Reading the interface between a minibinder and an FHA domain-containing protein

The starting design is a 70-residue minibinder, two helices joined by a loop, that lies along a mostly helical patch of its target, an FHA domain-containing protein.

Starting design: DEDDEDEEERRRRFLRKLLIIFLIPISTLPIVLEDFMENGDEDDEEELEEVLEMFVEFFEELLEAYERNQ

Target: MHTAIGPFTLEFWKEGRTRERRSGLRGTVPEFGEVVLTAPLPLKHTPGSVVSEVRGPSIPTAVFETRGIHTDATDLPTLNGSTLRVGDALVHLRRNRFGLTLRARALHFRYGGDHYRLRAVSRKRFVLTRRADDEDPGVALTAKQSGLGGGRKLVVRTTGRAVAADIALVALFAGVDRAPLTRGGAVRAALGRSARLLAESQA

Here is the predicted structure of the unmutated complex.
Amino acid sequence: MHTAIGPFTLEFWKEGRTRERRSGLRGTVPEFGEVVLTAPLPLKHTPGSVVSEVRGPSIPTAVFETRGIHTDATDLPTLNGSTLRVGDALVHLRRNRFGLTLRARALHFRYGGDHYRLRAVSRKRFVLTRRADDEDPGVALTAKQSGLGGGRKLVVRTTGRAVAADIALVALFAGVDRAPLTRGGAVRAALGRSARLLAESQA
Amino acid sequence: DEDDEDEEERRRRFLRKLLIIFLIPISTLPIVLEDFMENGDEDDEEELEEVLEMFVEFFEELLEAYERNQ
């Protein structure tokens, strides 16, 4: 069911103590109920895995996981070595690691027969779209993070008509390290390639 | 050790590699700057400064590599 919704806000939460502390963002989205993002805990040891998860009674569970031995360089799952699951579906992510513009670097995936695109407008702003077709008006969810470190609040504005998966996905990507999708990410990738070539030429 | 021509040829090959390595960032920067000018806002100005700093740091590395191989 496609629903027109107004803007909504998820706010920071945390529970528990030191080693078992859980935190993230949560709020109520009219028409879709409560939405809870659980971000990974920086102090919790999970060998080879960093996970963010979104749950709610009226949305599919969405999980973003980064695998790898050296995942402790970031507090959030990253786009390298990563998987996305929505409900029971494993979603394959595609991006052009050589793209130099925001449009070229955008993350693309398909879910439920729909094409999604995630574009990082800046370090704190991103846009999730579901492409319109003859039967689907599509959606654009513009998200802005704020507060200390960007993890205190997420404000989402909607254009078009949302489905439950759209809400789960936009909330989930607030708990994902989107730096590779930014203009800075483009430059780091290009210069990283150059630096590796330079190191190889000095052997 | 007595063959100065081999040493000079090796130095020339190294310099050609450096030029190729230099071309990657030189071709990248205008594209990123144009995208920023067409689609950027206040938040992106800090990112542009970071981008420019990354290029300066990389060119400093190239200069150091050149100096090591003279």

Nothing here is measured: the structures are computed, and each substitution's effect is inferred from how the predicted interface is rated. Residues numbered 100 or above are the target's, and all others named are the binder's.

The middle of the interface is nonpolar. Val32, Val51, Met54, Phe55 and Phe58 gather around the target's Val187 and Leu191, while Ile21 and Leu62 meet Leu198. Toward the binder's loop, acidic residues pair with the target's Arg123, Arg125 and Arg183. Each trial starts from, and is compared with, the best sequence so far, called the working design.

Trial 1. Leu15 in the first helix and Glu67 in the second make no lasting contact with the target. What does L15E+E67K do?

Prediction: The pair is beneficial and is carried forward. Neither new residue engages the target, though the Ile21 backbone gains a hydrogen bond to Ser194, while Glu46 loses Arg123 and Ala65 loses Leu198. These shifts do not clearly explain the gain.

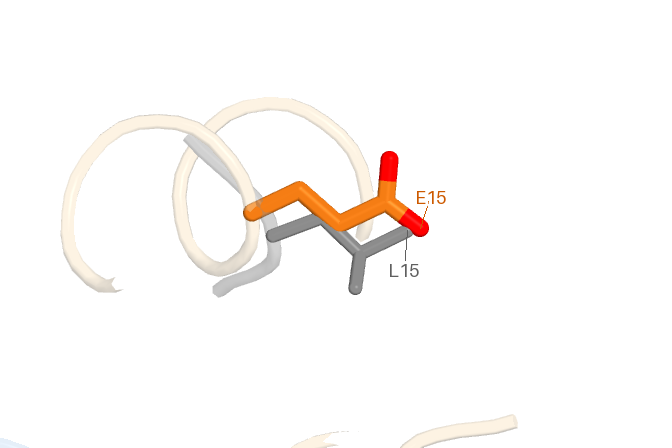
L15E, with no target residue near enough to draw; close-ups show the old side chain in gray, the new in orange and target residues in blue. The close-ups each come from a single predicted structure, whose polar contacts are dashed; the discussion ignores those that don't recur across predictions.

Trial 2. In the first helix, Lys17 has no stable partner and Leu18 grazes Leu198. In the second, Phe55 rests on Leu191. How does K17Q+L18A+F55H fare?

Prediction: It is deleterious and is set aside. Gln17 reaches Ser201, Ala18 is out of contact, and His55 meets Val187 and Leu191. A shorter side chain at 18 and a more polar ring at 55 may both bury less nonpolar surface.

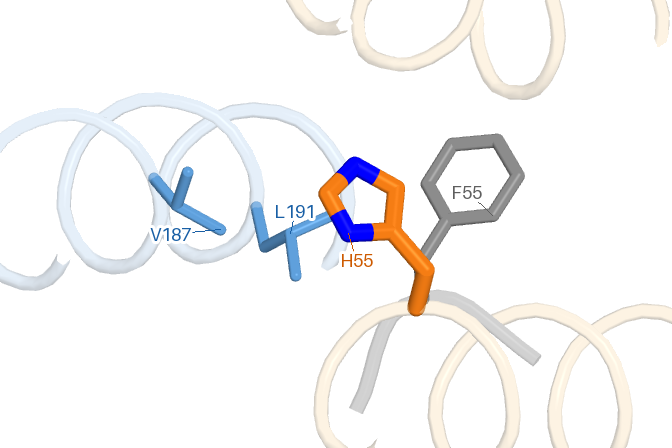
F55H beside the target's Val187 and Leu191.

Trial 3. Along the second helix, Glu50 forms a salt bridge with Arg123, Phe55 contacts Leu191 and Glu61 brushes Leu198. What follows from E50L+F55H+E61L?

Prediction: The effect is deleterious, so the working design stands. Leu50 gives up the salt bridge and only skims Arg188, His55 lies against Val187, and Leu61 still just brushes Leu198. A charge pair seems to be traded for little nonpolar contact, though no single substitution can be blamed.

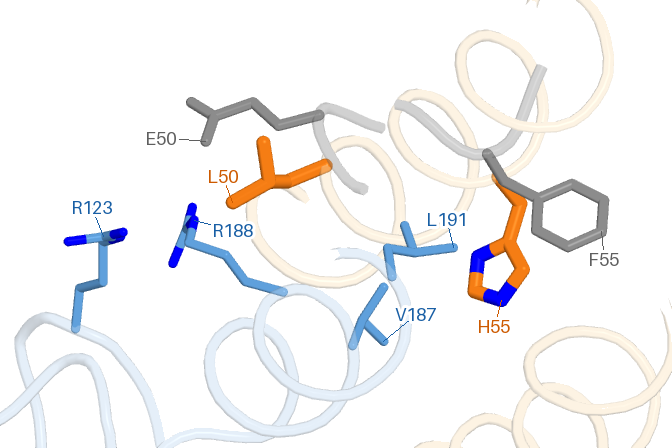
F55H and E50L with the target's Arg123, Val187, Arg188 and Leu191.

Trial 4. Met54 lies against Arg188 and Leu191, sharing the latter with its neighbor Phe55. What about M54L+F55H?

Prediction: This pair is deleterious and is dropped. His55 touches Val187 and Leu191, but Leu54 hardly reaches either of methionine's partners. In this pose, the shorter, branched side chain may fill the space less well.

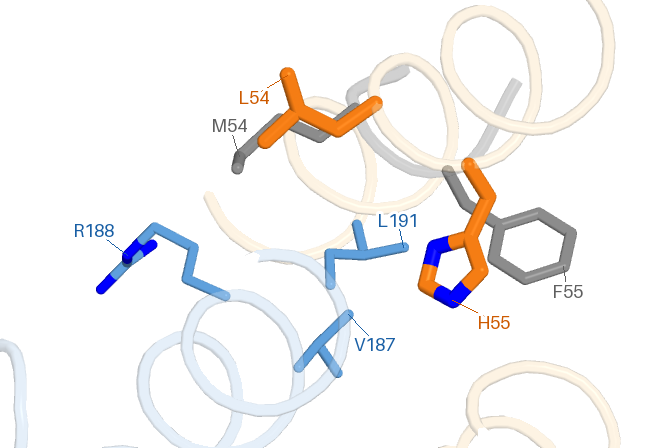
M54L and F55H facing the target's Val187, Arg188 and Leu191.

Trial 5. In the loop, Asp43 hydrogen bonds to Ser122 and touches Lys124. With Met54 and Phe55 still on Leu191, what does D43F+M54L+F55H do?

Prediction: The combination is beneficial, and all three substitutions enter the working design. The Phe43 backbone hydrogen bonds to Arg125, Leu54 meets Val187 and Arg188, and His55 meets Val187. Asp35 adds hydrogen bonds to Leu102 and Arg183, and Glu42 reaches Leu102, although Asp41 loses its salt bridge to Arg125. Only D43F separates this trial from the previous one, so it makes the difference. Since its contact is through the backbone, it probably acts by resettling the loop.

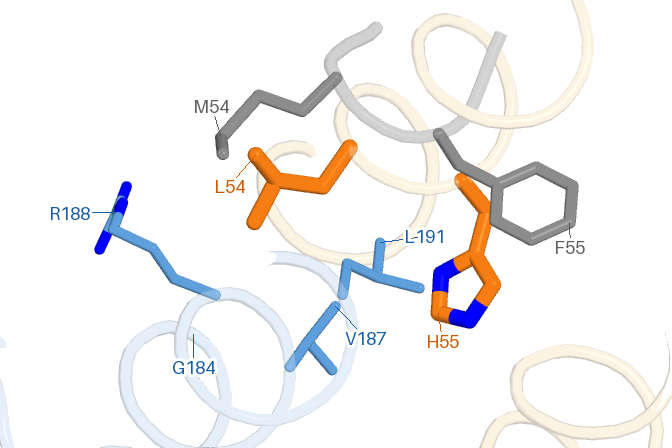
M54L and F55H with the target's Gly184, Val187, Arg188 and Leu191.

Trial 6. Neither Glu2, at the start of the first helix, nor Gly40, in the loop, keeps contact with the target. What comes of E2D+G40P?

Prediction: The change is beneficial and is kept. Both new residues stay off the target, while Glu50 gains contact with Gly184. Proline restricts the backbone and may steady the loop, but its effect cannot be separated from that of E2D.

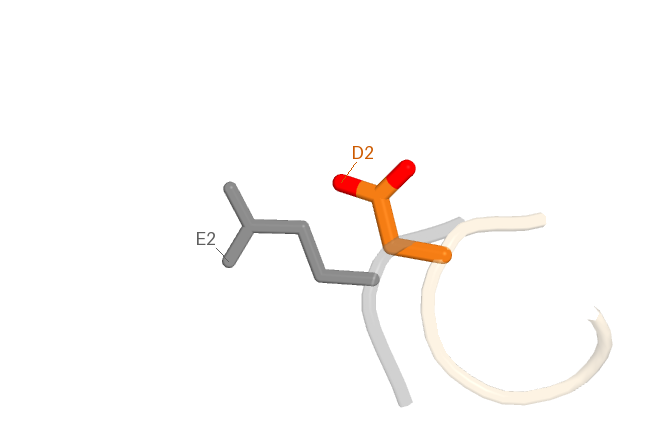
E2D, with no target residue close enough to show.

Trial 7. The backbone of the loop's Asp41 hydrogen bonds to Arg125. Glu50 now pairs with Arg123 and Arg188 and touches Gly184. How does the design respond to D41I+E50H?

Prediction: The pair is strongly deleterious and is discarded. The binder can no longer be placed reliably, so there are no new contacts to read. A mostly uncharged histidine is probably a poor replacement for glutamate between arginines, and losing Asp41 may add to the cost.

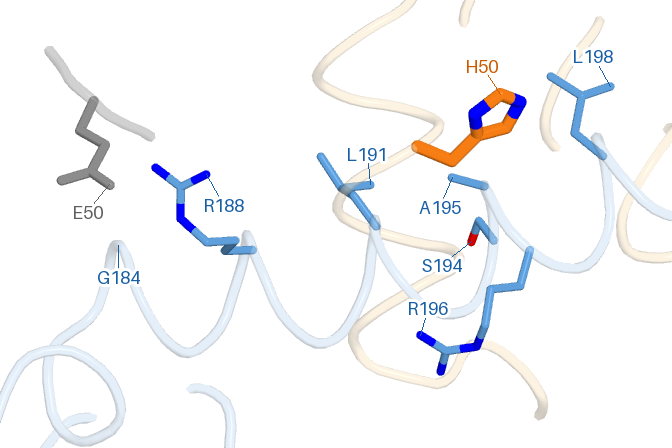
E50H overlaid on the earlier design's pose, with target residues including Gly184, Arg188 and Leu191.

Trial 8. Pro25, within the first helix, sits against Leu191, and Asp41 has its backbone bond to Arg125. What happens with P25W+D41W?

Prediction: It is strongly deleterious, leaving the working design unchanged. Trp25 spreads over Val187, Ala190 and Leu191, while Trp41 only grazes Arg125. Ile21 and Ile24 lose Ser194, and Leu62 loses Leu198. A bulky ring may gain local contact while prying the neighboring interface apart, though the loop substitution could also be responsible.

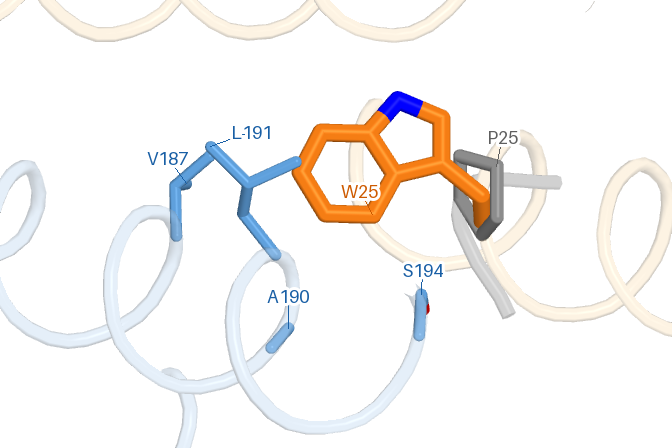
P25W among the target's Val187, Ala190, Leu191 and Ser194.

Trial 9. Thr28, in the first helix, leans on Leu100, and Glu50 bridges Arg123 and Arg188. Where does T28D+E50L lead?

Prediction: The result is strongly deleterious and is not kept. No dependable bound arrangement emerges. Either a charge beside Leu100 or the loss of the acid between the arginines could be the cause.

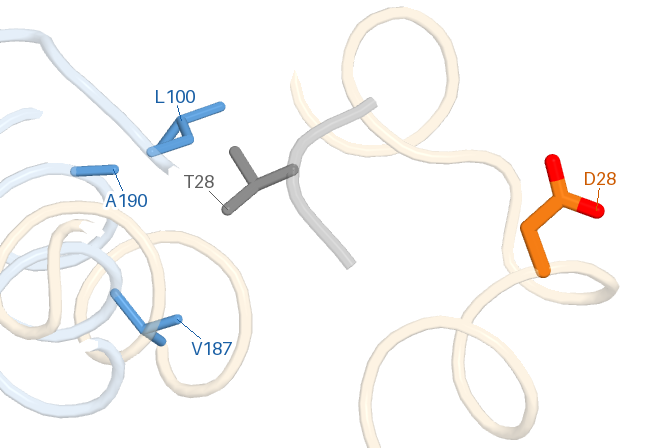
T28D overlaid on the earlier design's pose, near the target's Leu100, Val187 and Ala190.

Trial 10. Pro25 still contacts Leu191, whereas Glu64, in the second helix, has no regular target partner. What does P25A+E64D bring?

Prediction: The pair is beneficial and joins the working design. Ala25 lightly touches Leu191 and Ser194, Asp64 stays off the target, and Ile24 loosens from Ser194. The contacts do not account for the gain. Alanine may help by restoring a helical hydrogen bond that proline cannot donate, but it is not tested alone.

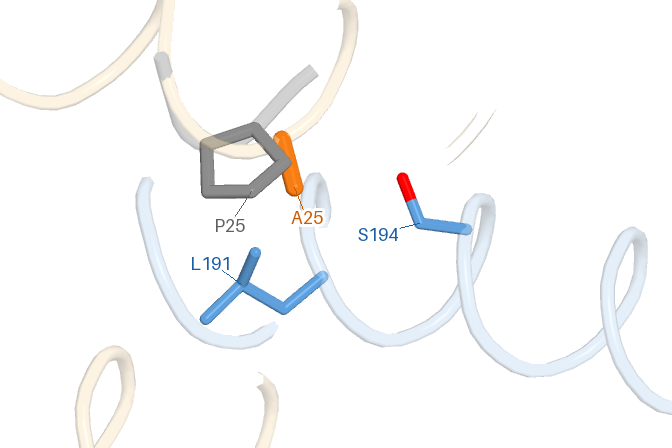
P25A next to the target's Leu191 and Ser194.

Trial 11. Asp35, late in the first helix, touches Thr101, hydrogen bonds to the Leu102 backbone and forms a salt bridge with Arg183. Val51, in the second, nestles against Arg183 and Val187. What is the effect of D35Y+V51F?

Prediction: It is strongly deleterious, with no trustworthy placement of the binder, and is rejected. Tyrosine cannot replace the charge pair, and phenylalanine may crowd a site that fits valine.

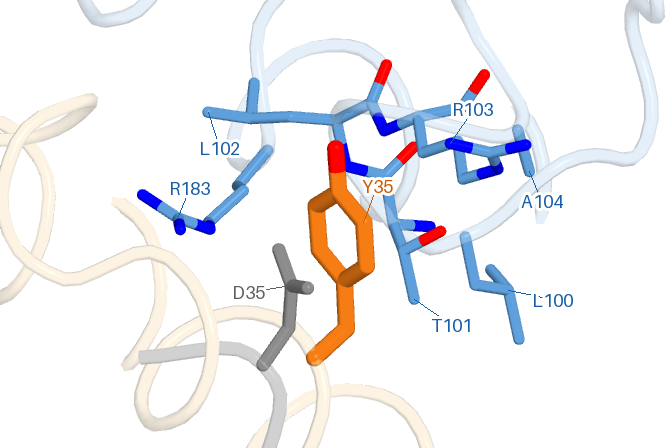
D35Y overlaid on the earlier design's pose, with target residues including Thr101, Leu102 and Arg183.

Trial 12. Thr28 remains on Leu100, and Glu50 on Arg123, Arg188 and Gly184. How does T28D+E50L fare with Ala25 and Asp64 in place?

Prediction: Again it is strongly deleterious and is dropped, with the binder's position left uncertain. Whatever Ala25 and Asp64 contribute apparently cannot offset this pair.

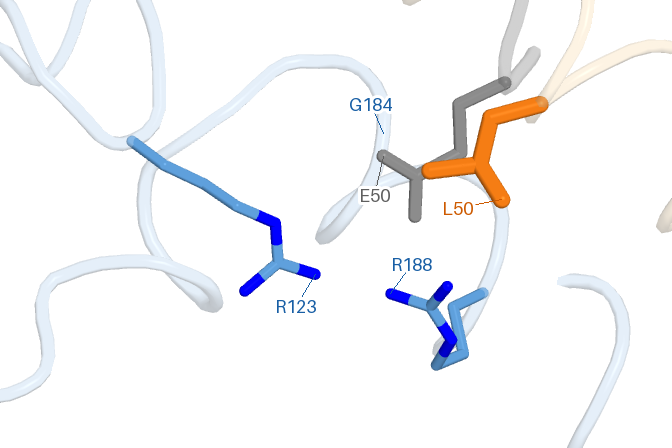
E50L overlaid on the earlier design's pose, beside the target's Arg123, Gly184 and Arg188.

Trial 13. Glu9, early in the first helix, makes no lasting target contact, and Thr28 touches Leu100. What about E9Q+T28D?

Prediction: The pair is neutral, and the working design stays. Asp28 keeps the Leu100 contact, and the Asp41 backbone regains its bond to Arg125. Aspartate thus seems tolerable at 28, pointing to E50L as the likelier source of harm in trials 9 and 12.

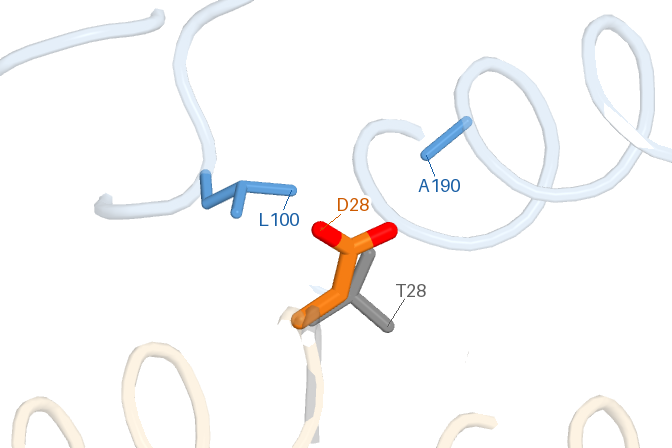
T28D with the target's Leu100 and Ala190.

Trial 14. Glu61 now rests against Leu198, as Thr28 does against Leu100. What does T28D+E61L do?

Prediction: This too is neutral and is not adopted. Asp28 and Leu61 keep those same partners. Glutamate's carbon chain may already supply what contact Leu198 can use from this position.

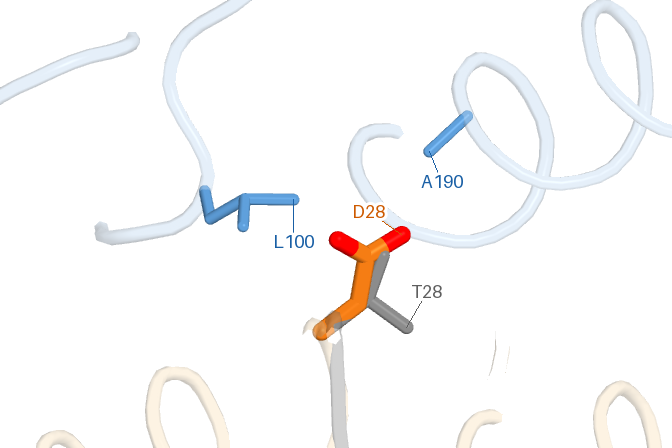
T28D alongside the target's Leu100 and Ala190.

Trial 15. With Thr28 on Leu100 and Val51 against Arg183 and Val187, how does T28W+V51Y turn out?

Prediction: It is strongly deleterious and is set aside. Trp28 reaches Ala190 as well as Leu100, and Tyr51 retains valine's partners. Despite some new contacts elsewhere, Val32 leaves Val187 and the Asp35 backbone loses its bond to Arg183. The larger rings plausibly wedge this end of the first helix away.

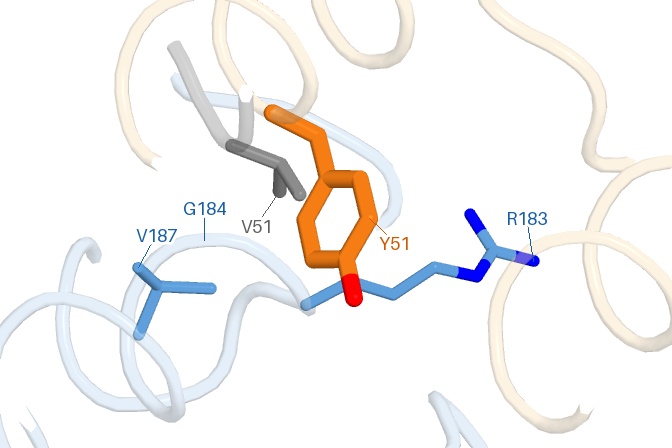
V51Y with the target's Arg183, Gly184 and Val187.

Trial 16. Along the first helix, Ile24 skims Ser194, Thr28 meets Leu100 and Phe36 lies against Arg183. What follows from I24Q+T28D+F36Y?

Prediction: The set is strongly deleterious and is not kept. Gln24 brushes Ser194 and Leu197, and Asp28 and Tyr36 hold the old contacts, yet Val32 again loses Val187 and Asp35 its backbone bond to Arg183. Because T28D is tolerated in trials 13 and 14, suspicion falls on the added polarity at 24 or 36, though the contacts do not say which.

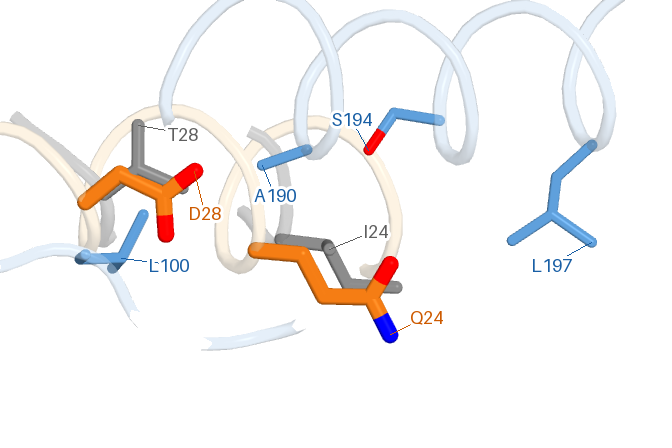
T28D and I24Q with the target's Leu100, Ala190, Ser194 and Leu197.

The best design overall comes from trial 10 and carries E2D+L15E+P25A+G40P+D43F+M54L+F55H+E64D+E67K. It is predicted to be far better than the start, with a confidently modelled interface.

Final design: DDDDEDEEERRRRFERKLLIIFLIAISTLPIVLEDFMENPDEFDEEELEEVLELHVEFFEELLDAYKRNQ

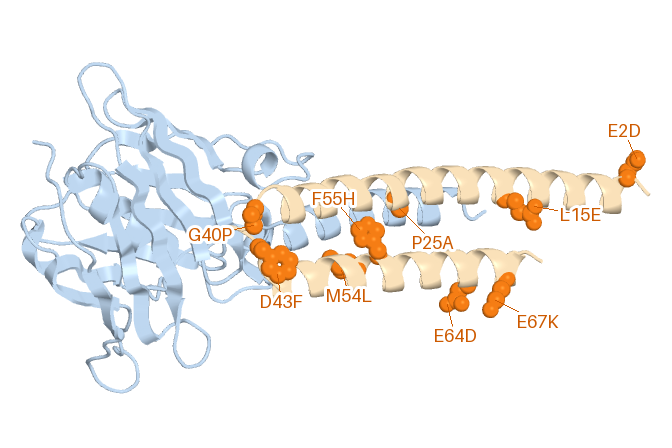
The final complex, with the target in pale blue, the binder in pale orange and side chains that differ from the start as orange spheres.

What, then, does this target want from a binder? The predictions favor a largely nonpolar face along the target helix: Val32, Val51 and Leu54 around Val187, Phe58 on Leu191, and Ile21, Leu62 and Ala65 at Leu198. Ile31 covers Leu100 alongside, and Phe36 lies on Arg183. Histidine is accommodated at 55 but is never shown to help by itself.

They also favor acids facing the target's arginines, especially Asp35 at Arg183 and Glu50 between Arg123 and Arg188, supported by Glu42 at Arg119 and Asp44 at Arg125. Backbone shape appears to matter too, since gains come with Phe43 and Pro40 in the loop and Ala25 in the first helix.

The combinations to avoid are those that remove the acid at 35, 41 or 50, put large aromatic rings at 25, 28 or 51, or make 24 and 36 more polar together. These warnings all rest on grouped substitutions, but they suggest keeping the charge pairs intact and the side chains small where binder and target lie closest.